Q: What is the target?

A: A DUF4468 domain-containing protein from Bacteroidota, possibly just one domain of it.

Q: Where does the 64-residue minibinder sit? Here are the sequences.

Target: MADDNNDFAVVEAPNVKQTDLYKNVLNAINSLYSNPQKDLSVLEGESITLTRYEEKALPVRHSTGALGKSNYKYDLPYTLSFLFKDGKIRINSPTFELRRWYKATYRKGSDWDNSDWKTLNLVKDKKDSVAIYDQNGELLLEDATNGLNTHLNAIVKQIIDKSNSINNW

Starting binder: MSPVEALRRLLEAREREQRRLVRRAAKNGSKREIARRQRVIRAIRIALALAESGLNVRVETSAQ

A model of the two together, with the target as the first chain:
């Protein structure tokens, strides 16, 4: 029964009720985004789940062939999860995917389009896959990891900072 | 040393250890362990960003 222990951050907010913490975070999200309702799943007073899709959110410099490195812009679907108790906010580690649309070069005399979504994998699993680590454990794309963390941290920080400013008046 | 600096140093040390563990897991080919360690790192980075705002934060891990 302990199989859902996630890694998470906890913000201590002594003397603030669970329902107020929930309301403040929900109001922060509503003020930061236009039309956020389609992206929210809530359990009133207990939890908020925000699922968003950001197009071309993260530039990553890498190669896909012999021609050297280029900048590729990755889409970022992600999920943030906030849970509330009296005096604390739990922020689960975000989940996400990094994906980009690969537009295949059209071949003469072919009707088939080989375009497809490509993901940025954690570990290289095929010679053509793009990954943060190679099969020998060597770090290939440190900038991708750093950029992703910076992006997601900024979103969380913006929401939490905004939730605190709403509460301070 | 201020409480904010002490918290930041603690969290940074925890992040460095996790990055070492990611490299070890990658050499062992354990995708599951790599993913777990990256989740811990993301939680630590969130806590660091919030600590910079002056908030009192901590990180919980699944292994307790």
């Amino acid at each position: 029964m302990a199989d859902d222990n996630n890694d998470f951050a906890v913000v201590e907010a002594p003397n603030v009720k669970q329902t107020d913490l929930y309301k403040n975070v929900l109001n922060a999200i509503n003020s930061l985004y236009s039309n956020p309702q389609k992206d929210l799943s809530v359990l009133e007073g207990e939890s908020i789940t925000l699922t968003r899709y950001e197009e071309k959110a993260l530039p990553v410099r890498h190669s896909t062939g012999a021609l050297g490195k280029s900048n590729y812009k990755y889409d970022l679907p992600y999920t943030l999860s906030f849970l509330f108790k009296d005096g604390k906010i739990r922020i689960n580690s975000p989940t996400f995917e990094l994906r980009r649309w690969y537009k295949a070069t059209y071949r003469k005399g072919s009707d088939w389009d080989n375009s497809d979504w490509k993901t940025l994998n954690l570990v290289k699993d095929k010679k053509d896959s793009v990954a943060i680590y190679d099969q020998n454990g060597e770090l290939l794309l440190e900038d991708a990891t750093n950029g992703l963390n910076t992006h997601l941290n900024a979103i969380v920080k913006q929401i939490i900072d905004k939730s605190n400013s709403i509460n301070n008046w | 040393m201020s409480p904010v600096e002490a918290l930041r140093r603690l969290l940074e040390a925890r992040e460095r250890e996790q990055r070492r563990l990611v490299r070890r897991a990658a050499k062992n080919g354990s995708k599951r362990e790599i993913a777990r360690r990256q989740r811990v790192i993301r939680a630590i980075r969130i806590a660091l960003a919030l600590a910079e705002s002056g908030l009192n934060v901590r990180v919980e891990t699944s292994a307790q």

A: Its second helix lies against the target's Pro94 and the helix spanning Asn149 to Asp161. Its strand pairs with the target's Phe8 to Glu12, and its first helix reaches Tyr133. All structures and binding effects here are computed, not measured. Each variant is compared with the template, the best design so far. Substituted residues are the binder's, and their contact partners are the target's.

Q: What about Ile34Val, Ala49Asp, Leu55Tyr and Asn56Thr? In the second helix, Ile34 touches Leu122 and Ala49 grazes Asn153. In the following loop, Leu55 touches Val11 and Asn56 pairs with Glu12.

A: This is a better predicted binder and becomes the template. Tyr55 adds Ile160 and a hydrogen bond to Asp161, Val34 adds Val123 and Tyr133, Asp49 rests on Asn153, and Thr56 keeps the pairing. Tyrosine plausibly suits a nonpolar patch with an acidic rim, though no substitution is isolated.

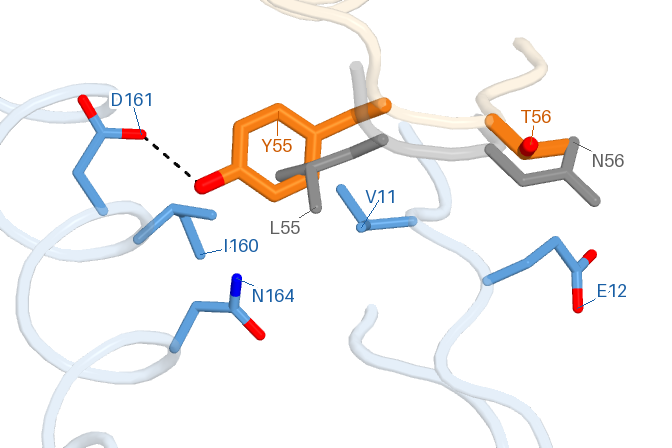
Leu55Tyr and Asn56Thr near Val11, Glu12 and Asp161, with old side chains gray, new ones orange and target residues blue. The close-ups each come from a single predicted structure, whose polar contacts are dashed; the text follows the consensus of the predictions, so the two can differ.

Q: And Val22Ala, Asp49Val and Ser62Thr? Val22, in the first helix, touches Tyr133, Asp49 touches Asn153, and Ser62, in the tail, hydrogen-bonds with Asn5 to Asp7.

A: The predicted effect is neutral. Ala22 and Thr62 barely reach the target, while Val49 adds Lys157. The lost contacts may be minor or offset.

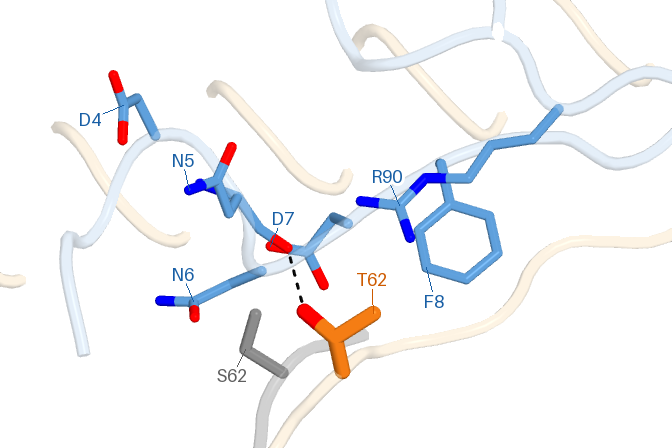
Ser62Thr near the target's Asn5, Asn6 and Asp7.

Q: What of Ala26Ser, Arg39Asn, Ile41Thr and Ile46Leu? Ala26 touches Asn136, Arg39's backbone bonds to Ser93, Ile41 grazes Tyr133, and Ile46 sits against Pro94 and Val156.

A: The variant is a poorer predicted binder. Ser26 shifts to Gln135, Asn39 loses the bond and Thr41 has no steady partner. Leu46 trades Pro94 for Ile91 and Asn153, so isoleucine's shape may fit this nonpolar spot better.

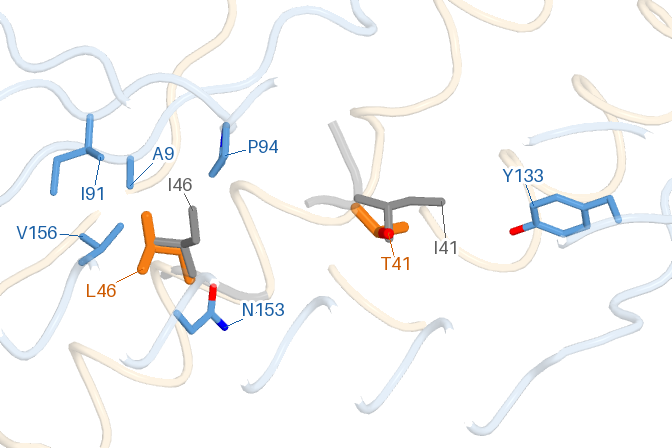
Ile46Leu and Ile41Thr with the target's Pro94, Tyr133 and Val156.

Q: How about Arg42Lys, Glu60Gln and Ala63Ser? Arg42 touches Pro94, Leu148 and Leu152 and bonds to Asn149. Glu60, in the strand, pairs with Phe8, and Ala63 is free.

A: Predicted binding is essentially unchanged. Lys42 keeps the Asn149 bond and lies against Phe96 and Leu148, Gln60 still pairs, and Ser63 stays free. These conservative swaps seem to preserve the main interactions.

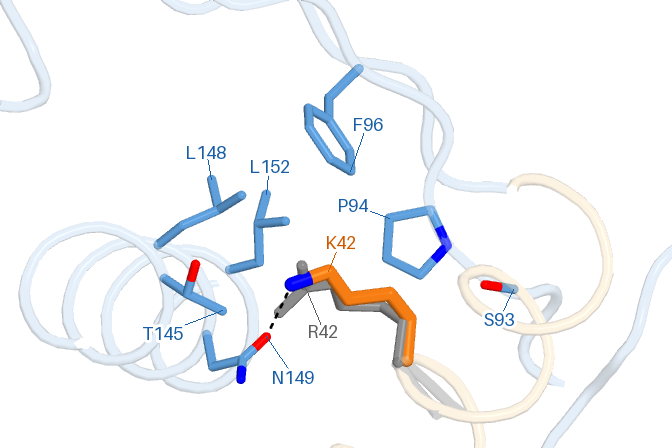
Arg42Lys among the target's Phe96, Leu148 and Asn149.

Q: Now Arg42Phe, Arg58Lys and Ala63Leu? Besides Arg42 and the free Ala63, this alters Arg58, which pairs with Val10, leans on it and forms a salt bridge with Glu12.

A: Here the predicted effect is negative. Phe42 touches Phe96, Leu148 and Asn149 without a hydrogen bond, and Leu63 stays free. Lys58 keeps the pairing and salt bridge but no longer leans on Val10. The change at 42 or 58 could be responsible.

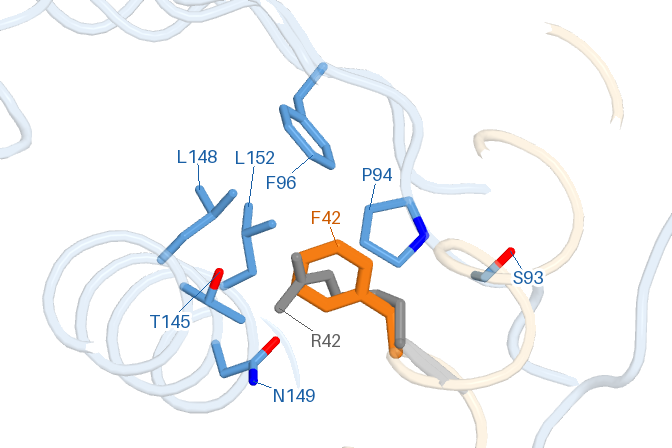
Arg42Phe beside the target's Phe96, Leu148 and Asn149.

Q: What about Lys27Arg, Tyr55Phe, Thr56Asn and Thr61Val? Lys27 touches Asn136, Tyr55 bonds to Asp161, Thr56 pairs with Glu12, and Thr61 grazes Asp7.

A: They give a poorer predicted binder. Arg27, Asn56 and Val61 behave much like their predecessors. Phe55 still covers Val11 and Ile160 but has no hydroxyl for Asp161, the likeliest cost.

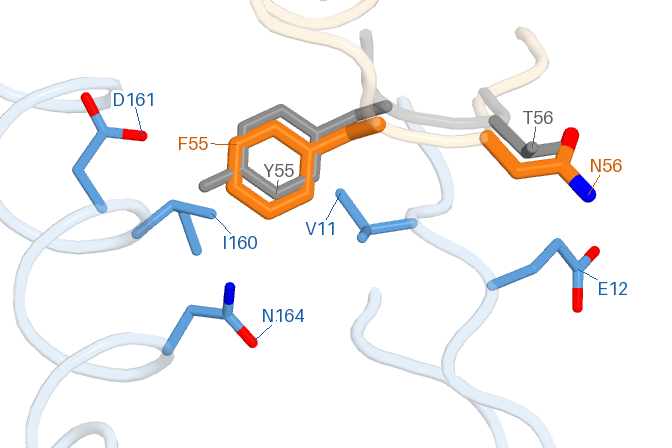
Tyr55Phe and Thr56Asn near the target's Val11, Glu12 and Asp161.

Q: And Arg23Glu, Arg42Ser and Glu60Phe? Arg23 touches Gly137 and Glu138, Arg42 bonds to Asn149, and Glu60 pairs with Phe8.

A: The predicted effect is negligible. Glu23 keeps Gly137, Ser42 hardly reaches the target, and Phe60 adds Val10. The binder's Arg39 also gains a salt bridge with Asp7. Arg42's contacts appear dispensable, or these gains compensate.

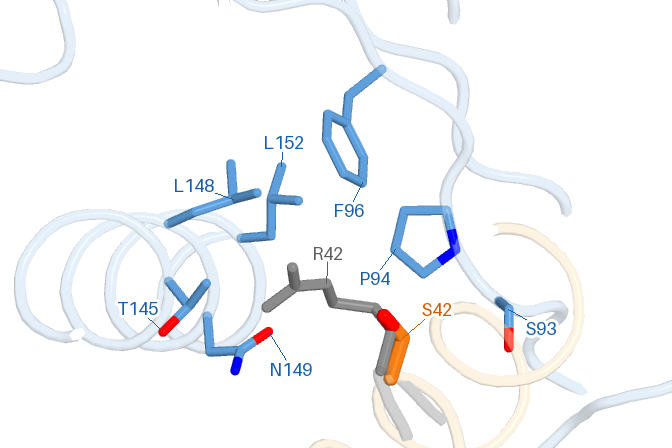
Arg42Ser near the target's Ser93, Pro94 and Asn149.

Q: What of Arg39Lys, Ala43Gly, Arg45Val and Glu60Gln? The backbones of Arg39 and Arg45 bond to Ser93 and Asn153, respectively, while Ala43 and Glu60 touch Phe8.

A: That is a poorer predicted binder. Lys39 adds a salt bridge with Asp3 and Gln60 still pairs, but Gly43 loses Phe8, and Val45 touches Asn149 without the Asn153 bond. Glycine and valine also favor helices less, which may contribute.

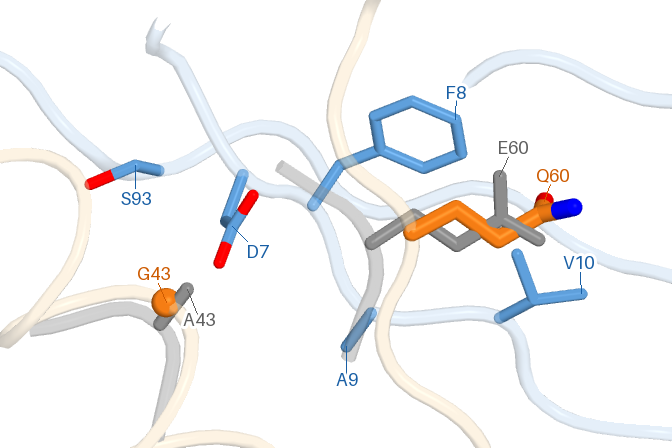
Glu60Gln and Ala43Gly around the target's Asp7, Phe8 and Ser93.

Q: How about Ala26Asn, Arg42His, Ala43Thr and Thr56Lys? The old residues touch Asn136, Asn149, Phe8 and Glu12, respectively.

A: It is neither a better nor a poorer predicted binder. Asn26 bonds to the backbone of Asp134 and Gln135, His42 keeps the Asn149 bond, and Thr43 keeps Phe8 while bonding to Ser93. Lys56 still pairs through its backbone. Extra hydrogen bonds may only replace those made with water.

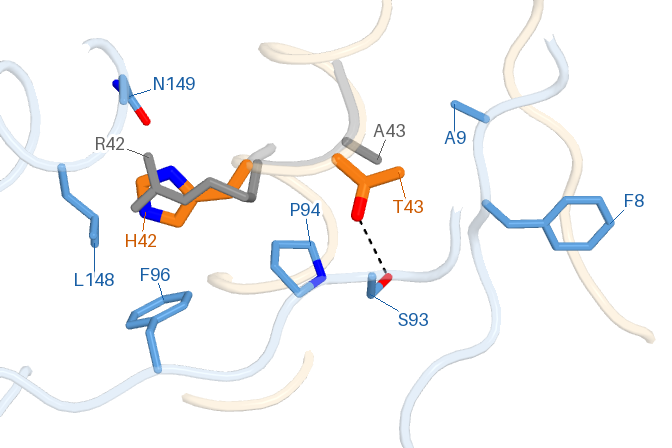
Arg42His and Ala43Thr near the target's Phe8, Ser93 and Asn149.

Q: Now Lys27Arg, Val34Glu and Arg42Lys? Lys27 touches Asn136, Val34 nestles against Leu122, Val123 and Tyr133, and Arg42 bonds to Asn149.

A: The predicted effect is strongly negative. Arg27 barely touches, Lys42 lacks the Asn149 bond, and Glu34 retains only Val123. Since Lys42 is tolerated in another variant, a charge on the nonpolar patch at 34 is the main suspect, though Arg27 may contribute.

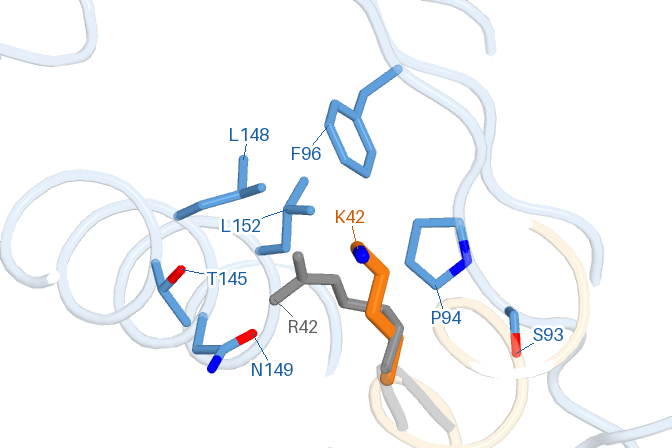
Arg42Lys with the target's Phe96, Leu148 and Asn149.

Q: What about Val22Ala, Glu33Asp and Gln38Glu? Val22 touches Tyr133, Glu33 has no steady partner, and Gln38 touches Leu122 and bonds to Tyr133.

A: Predicted binding stays level. Ala22 touches Tyr133 and Gly137, Asp33 stays free, and Glu38 keeps only Leu122. The Tyr133 bond seems expendable.

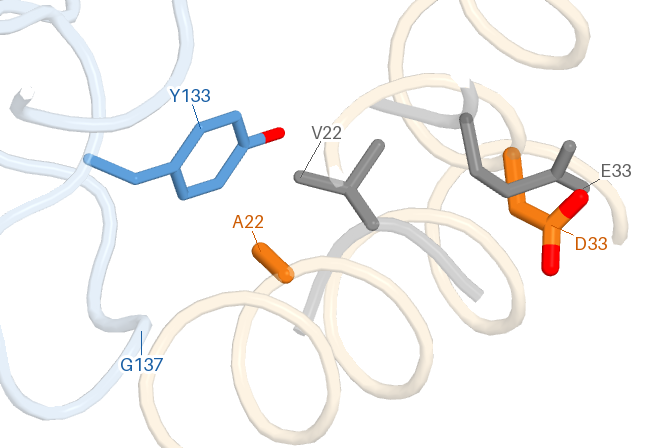
Val22Ala and Glu33Asp with the target's Tyr133 and Gly137, the old binder laid onto the new pose.

Q: And Ala26Ser, Arg39Lys and Ser62Asn? Ala26 touches Asn136, Arg39 bonds to Ser93, and Ser62 bonds with Asn5 to Asp7.

A: Their predicted effect is neutral. Ser26 bonds to the backbone from Gln135 to Gly137, Lys39 keeps its bond, and Asn62 pairs with Asp4. The binder's Glu60 loses its pairing with Phe8, so gains and losses may cancel.

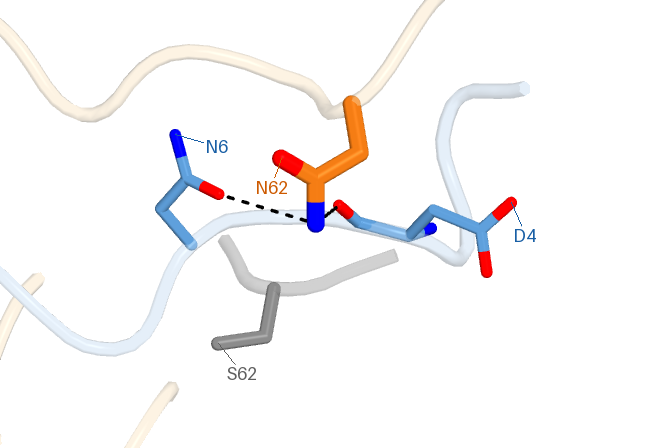
Ser62Asn near the target's Asp4 and Asn6, the old binder laid onto the new pose.

Q: What of Val34Tyr, Ala35Ile, Val57Leu and Arg58Trp? Val34 touches Leu122, Val123 and Tyr133, Ala35 grazes Leu122, Val57 touches Val11, and Arg58 has its salt bridge with Glu12.

A: The result is a far poorer predicted binder. Tyr34 loses Val123, Ile35 has no steady partner, and Leu57 adds Val10. Trp58 lies on Val10, Glu12 and Lys88 without a salt bridge. Added bulk and lost charge pairing are both plausible causes.

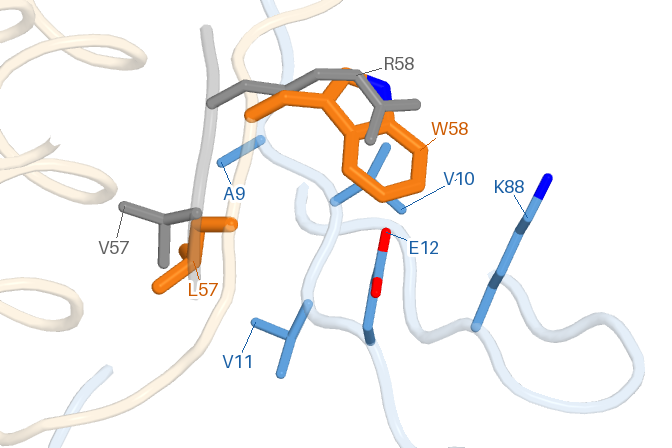
Arg58Trp and Val57Leu along the target's Val10, Val11 and Glu12.

Q: How about Val40Ala, Arg45Leu and Glu60Lys? Val40 touches Asp7, Arg45's backbone bonds to Asn153, and Glu60 pairs with Phe8.

A: The predicted effect is positive, and this becomes the template. Ala40 barely touches Asp7, Leu45 keeps the bond and adds Asn149, and Lys60 still pairs. The binder's Arg39 and Ser62 gain contacts with Asp7. Lysine may suit the target's acidic N-terminal stretch, but the credit cannot be divided.

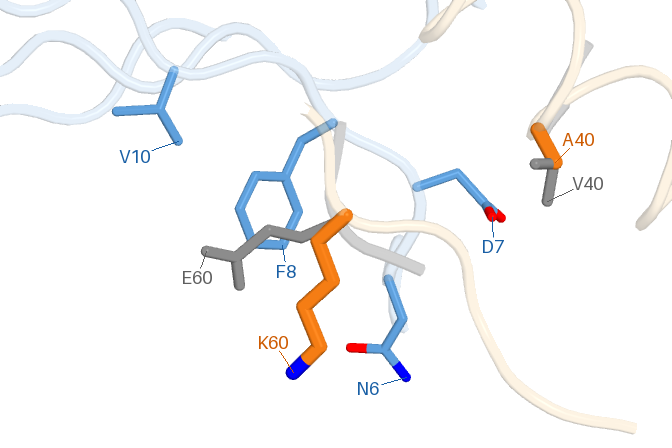
Glu60Lys and Val40Ala near the target's Asp7, Phe8 and Val10.

Q: Now Ala26Trp, Ala43Glu, Arg58Gly and Lys60Asp? Ala26 touches Asn136, Ala43 touches Asp7 and Phe8, and Arg58 and Lys60 pair with Val10 and Phe8.

A: This is a much poorer predicted binder, with no reliable placement on the target. Contacts therefore cannot explain it, but Glu43 could crowd and repel Asp7, and glycine and aspartate form strands poorly.

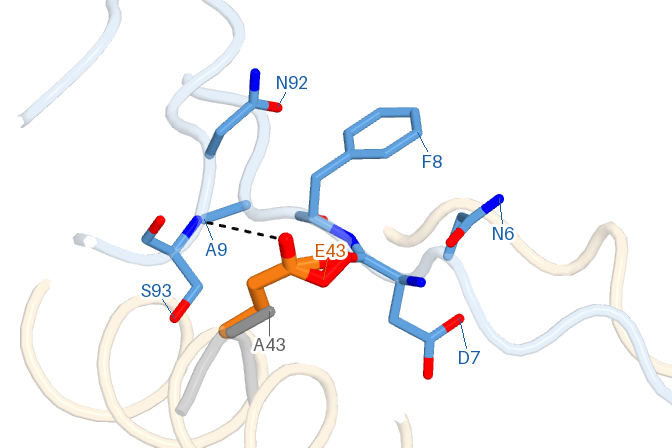
Ala43Glu near the target's Asp7, Phe8 and Ser93.

Q: What about Lys27His, Ile46Gln, Val57Leu and Ser62His? Lys27 grazes Asn136, Ile46 touches Pro94 and Val156, Val57 touches Val11, and Ser62 bonds to Asn6 and Asp7.

A: The predicted effect is sharply negative, and the binding position is uncertain. Gln46 would bring a polar group to a nonpolar spot. Leu57 is also suspect, since both variants carrying it fall far behind.

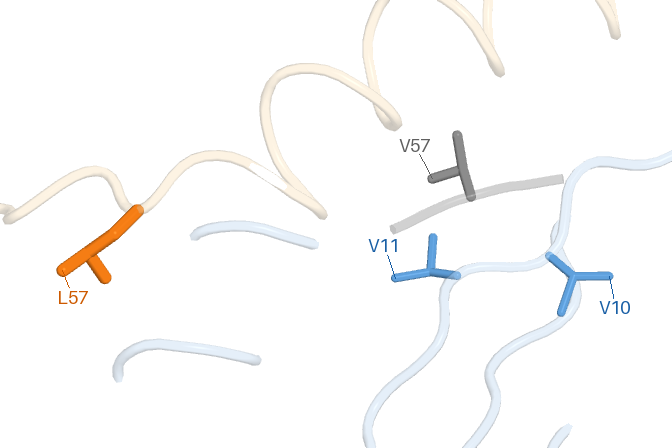
Val57Leu by the target's Val10 and Val11, the variant laid onto the earlier design's pose.

Q: And Ala26Val, Arg39His and Leu45Asp? Ala26 touches Asn136, Arg39 forms a salt bridge with Asp7, and Leu45 touches Asn149.

A: Predicted binding holds steady. Val26 adds Val123, Gln135 and Gly137, His39 touches Asp7 without a salt bridge, and Asp45 barely reaches the target. Neither Arg39 nor Leu45 seems essential, though Val26 may compensate.

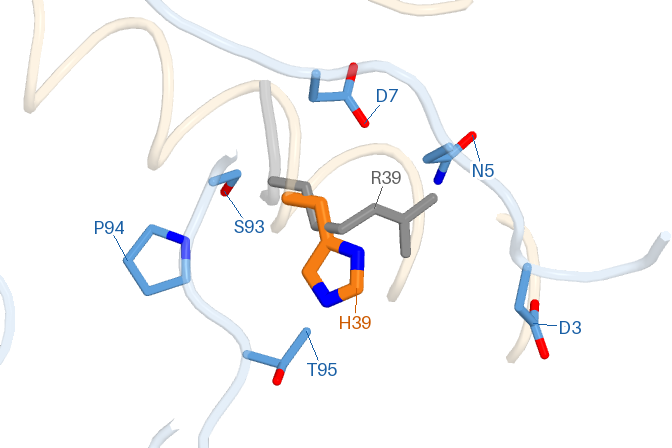
Arg39His beside the target's Asp7 and Ser93.

Q: What of Leu50Asp, Val59Phe and Ser62Tyr? Leu50 rests on Lys157 and Ile160, Val59 grazes Phe8 and Ala9, and Ser62 bonds to Asn6 and Asp7.

A: They make a far poorer predicted binder, without a trustworthy bound arrangement. Asp50 would put a charge against Ile160, and the aromatic rings might disturb the strand pairing, but both reasons are conjecture.

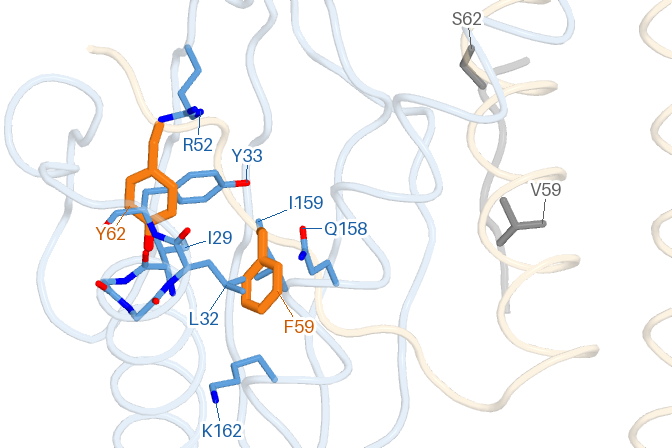
Val59Phe and Ser62Tyr with the target's Ile29, Tyr33 and Lys162, the variant laid onto the earlier design's pose.

Q: Which design is best overall?

A: The one carrying Ile34Val, Val40Ala, Arg45Leu, Ala49Asp, Leu55Tyr, Asn56Thr and Glu60Lys. It is a better predicted binder than the start, with a confidently modelled interface.

Its sequence: MSPVEALRRLLEAREREQRRLVRRAAKNGSKREVARRQRAIRAILIALDLAESGYTVRVKTSAQ

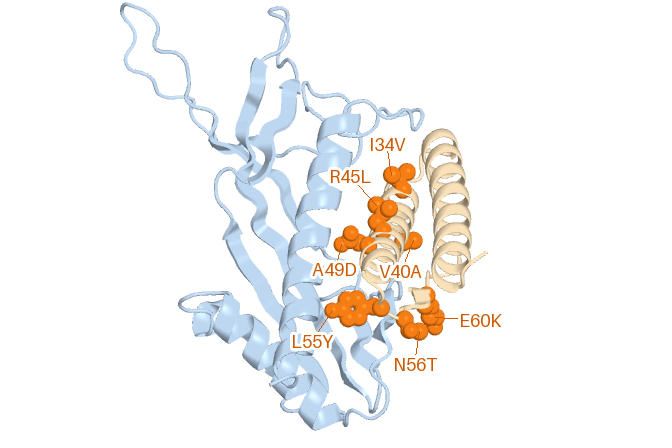
The final complex, with the target pale blue, the binder pale orange and side chains that differ from the start as orange spheres.

Q: What does this target want from a binder?

A: Substitutions come in groups, so each preference is an inference. The predictions favor a binder strand paired with the target's Phe8 to Glu12, with Val57, and with Arg58 meeting Glu12. They favor Tyr55 spanning Val11, Ile160 and Asp161, nonpolar Val34, Ile46 and Leu50 against nonpolar target side chains, and a small residue such as alanine at 43. Binder positions 22, 26, 39, 42, 45 and 60 accept varied side chains. The predictions disfavor acids at 34, 43 and 50, glutamine at 46, glycine at 43 or 58, and extra bulk at 57 to 59.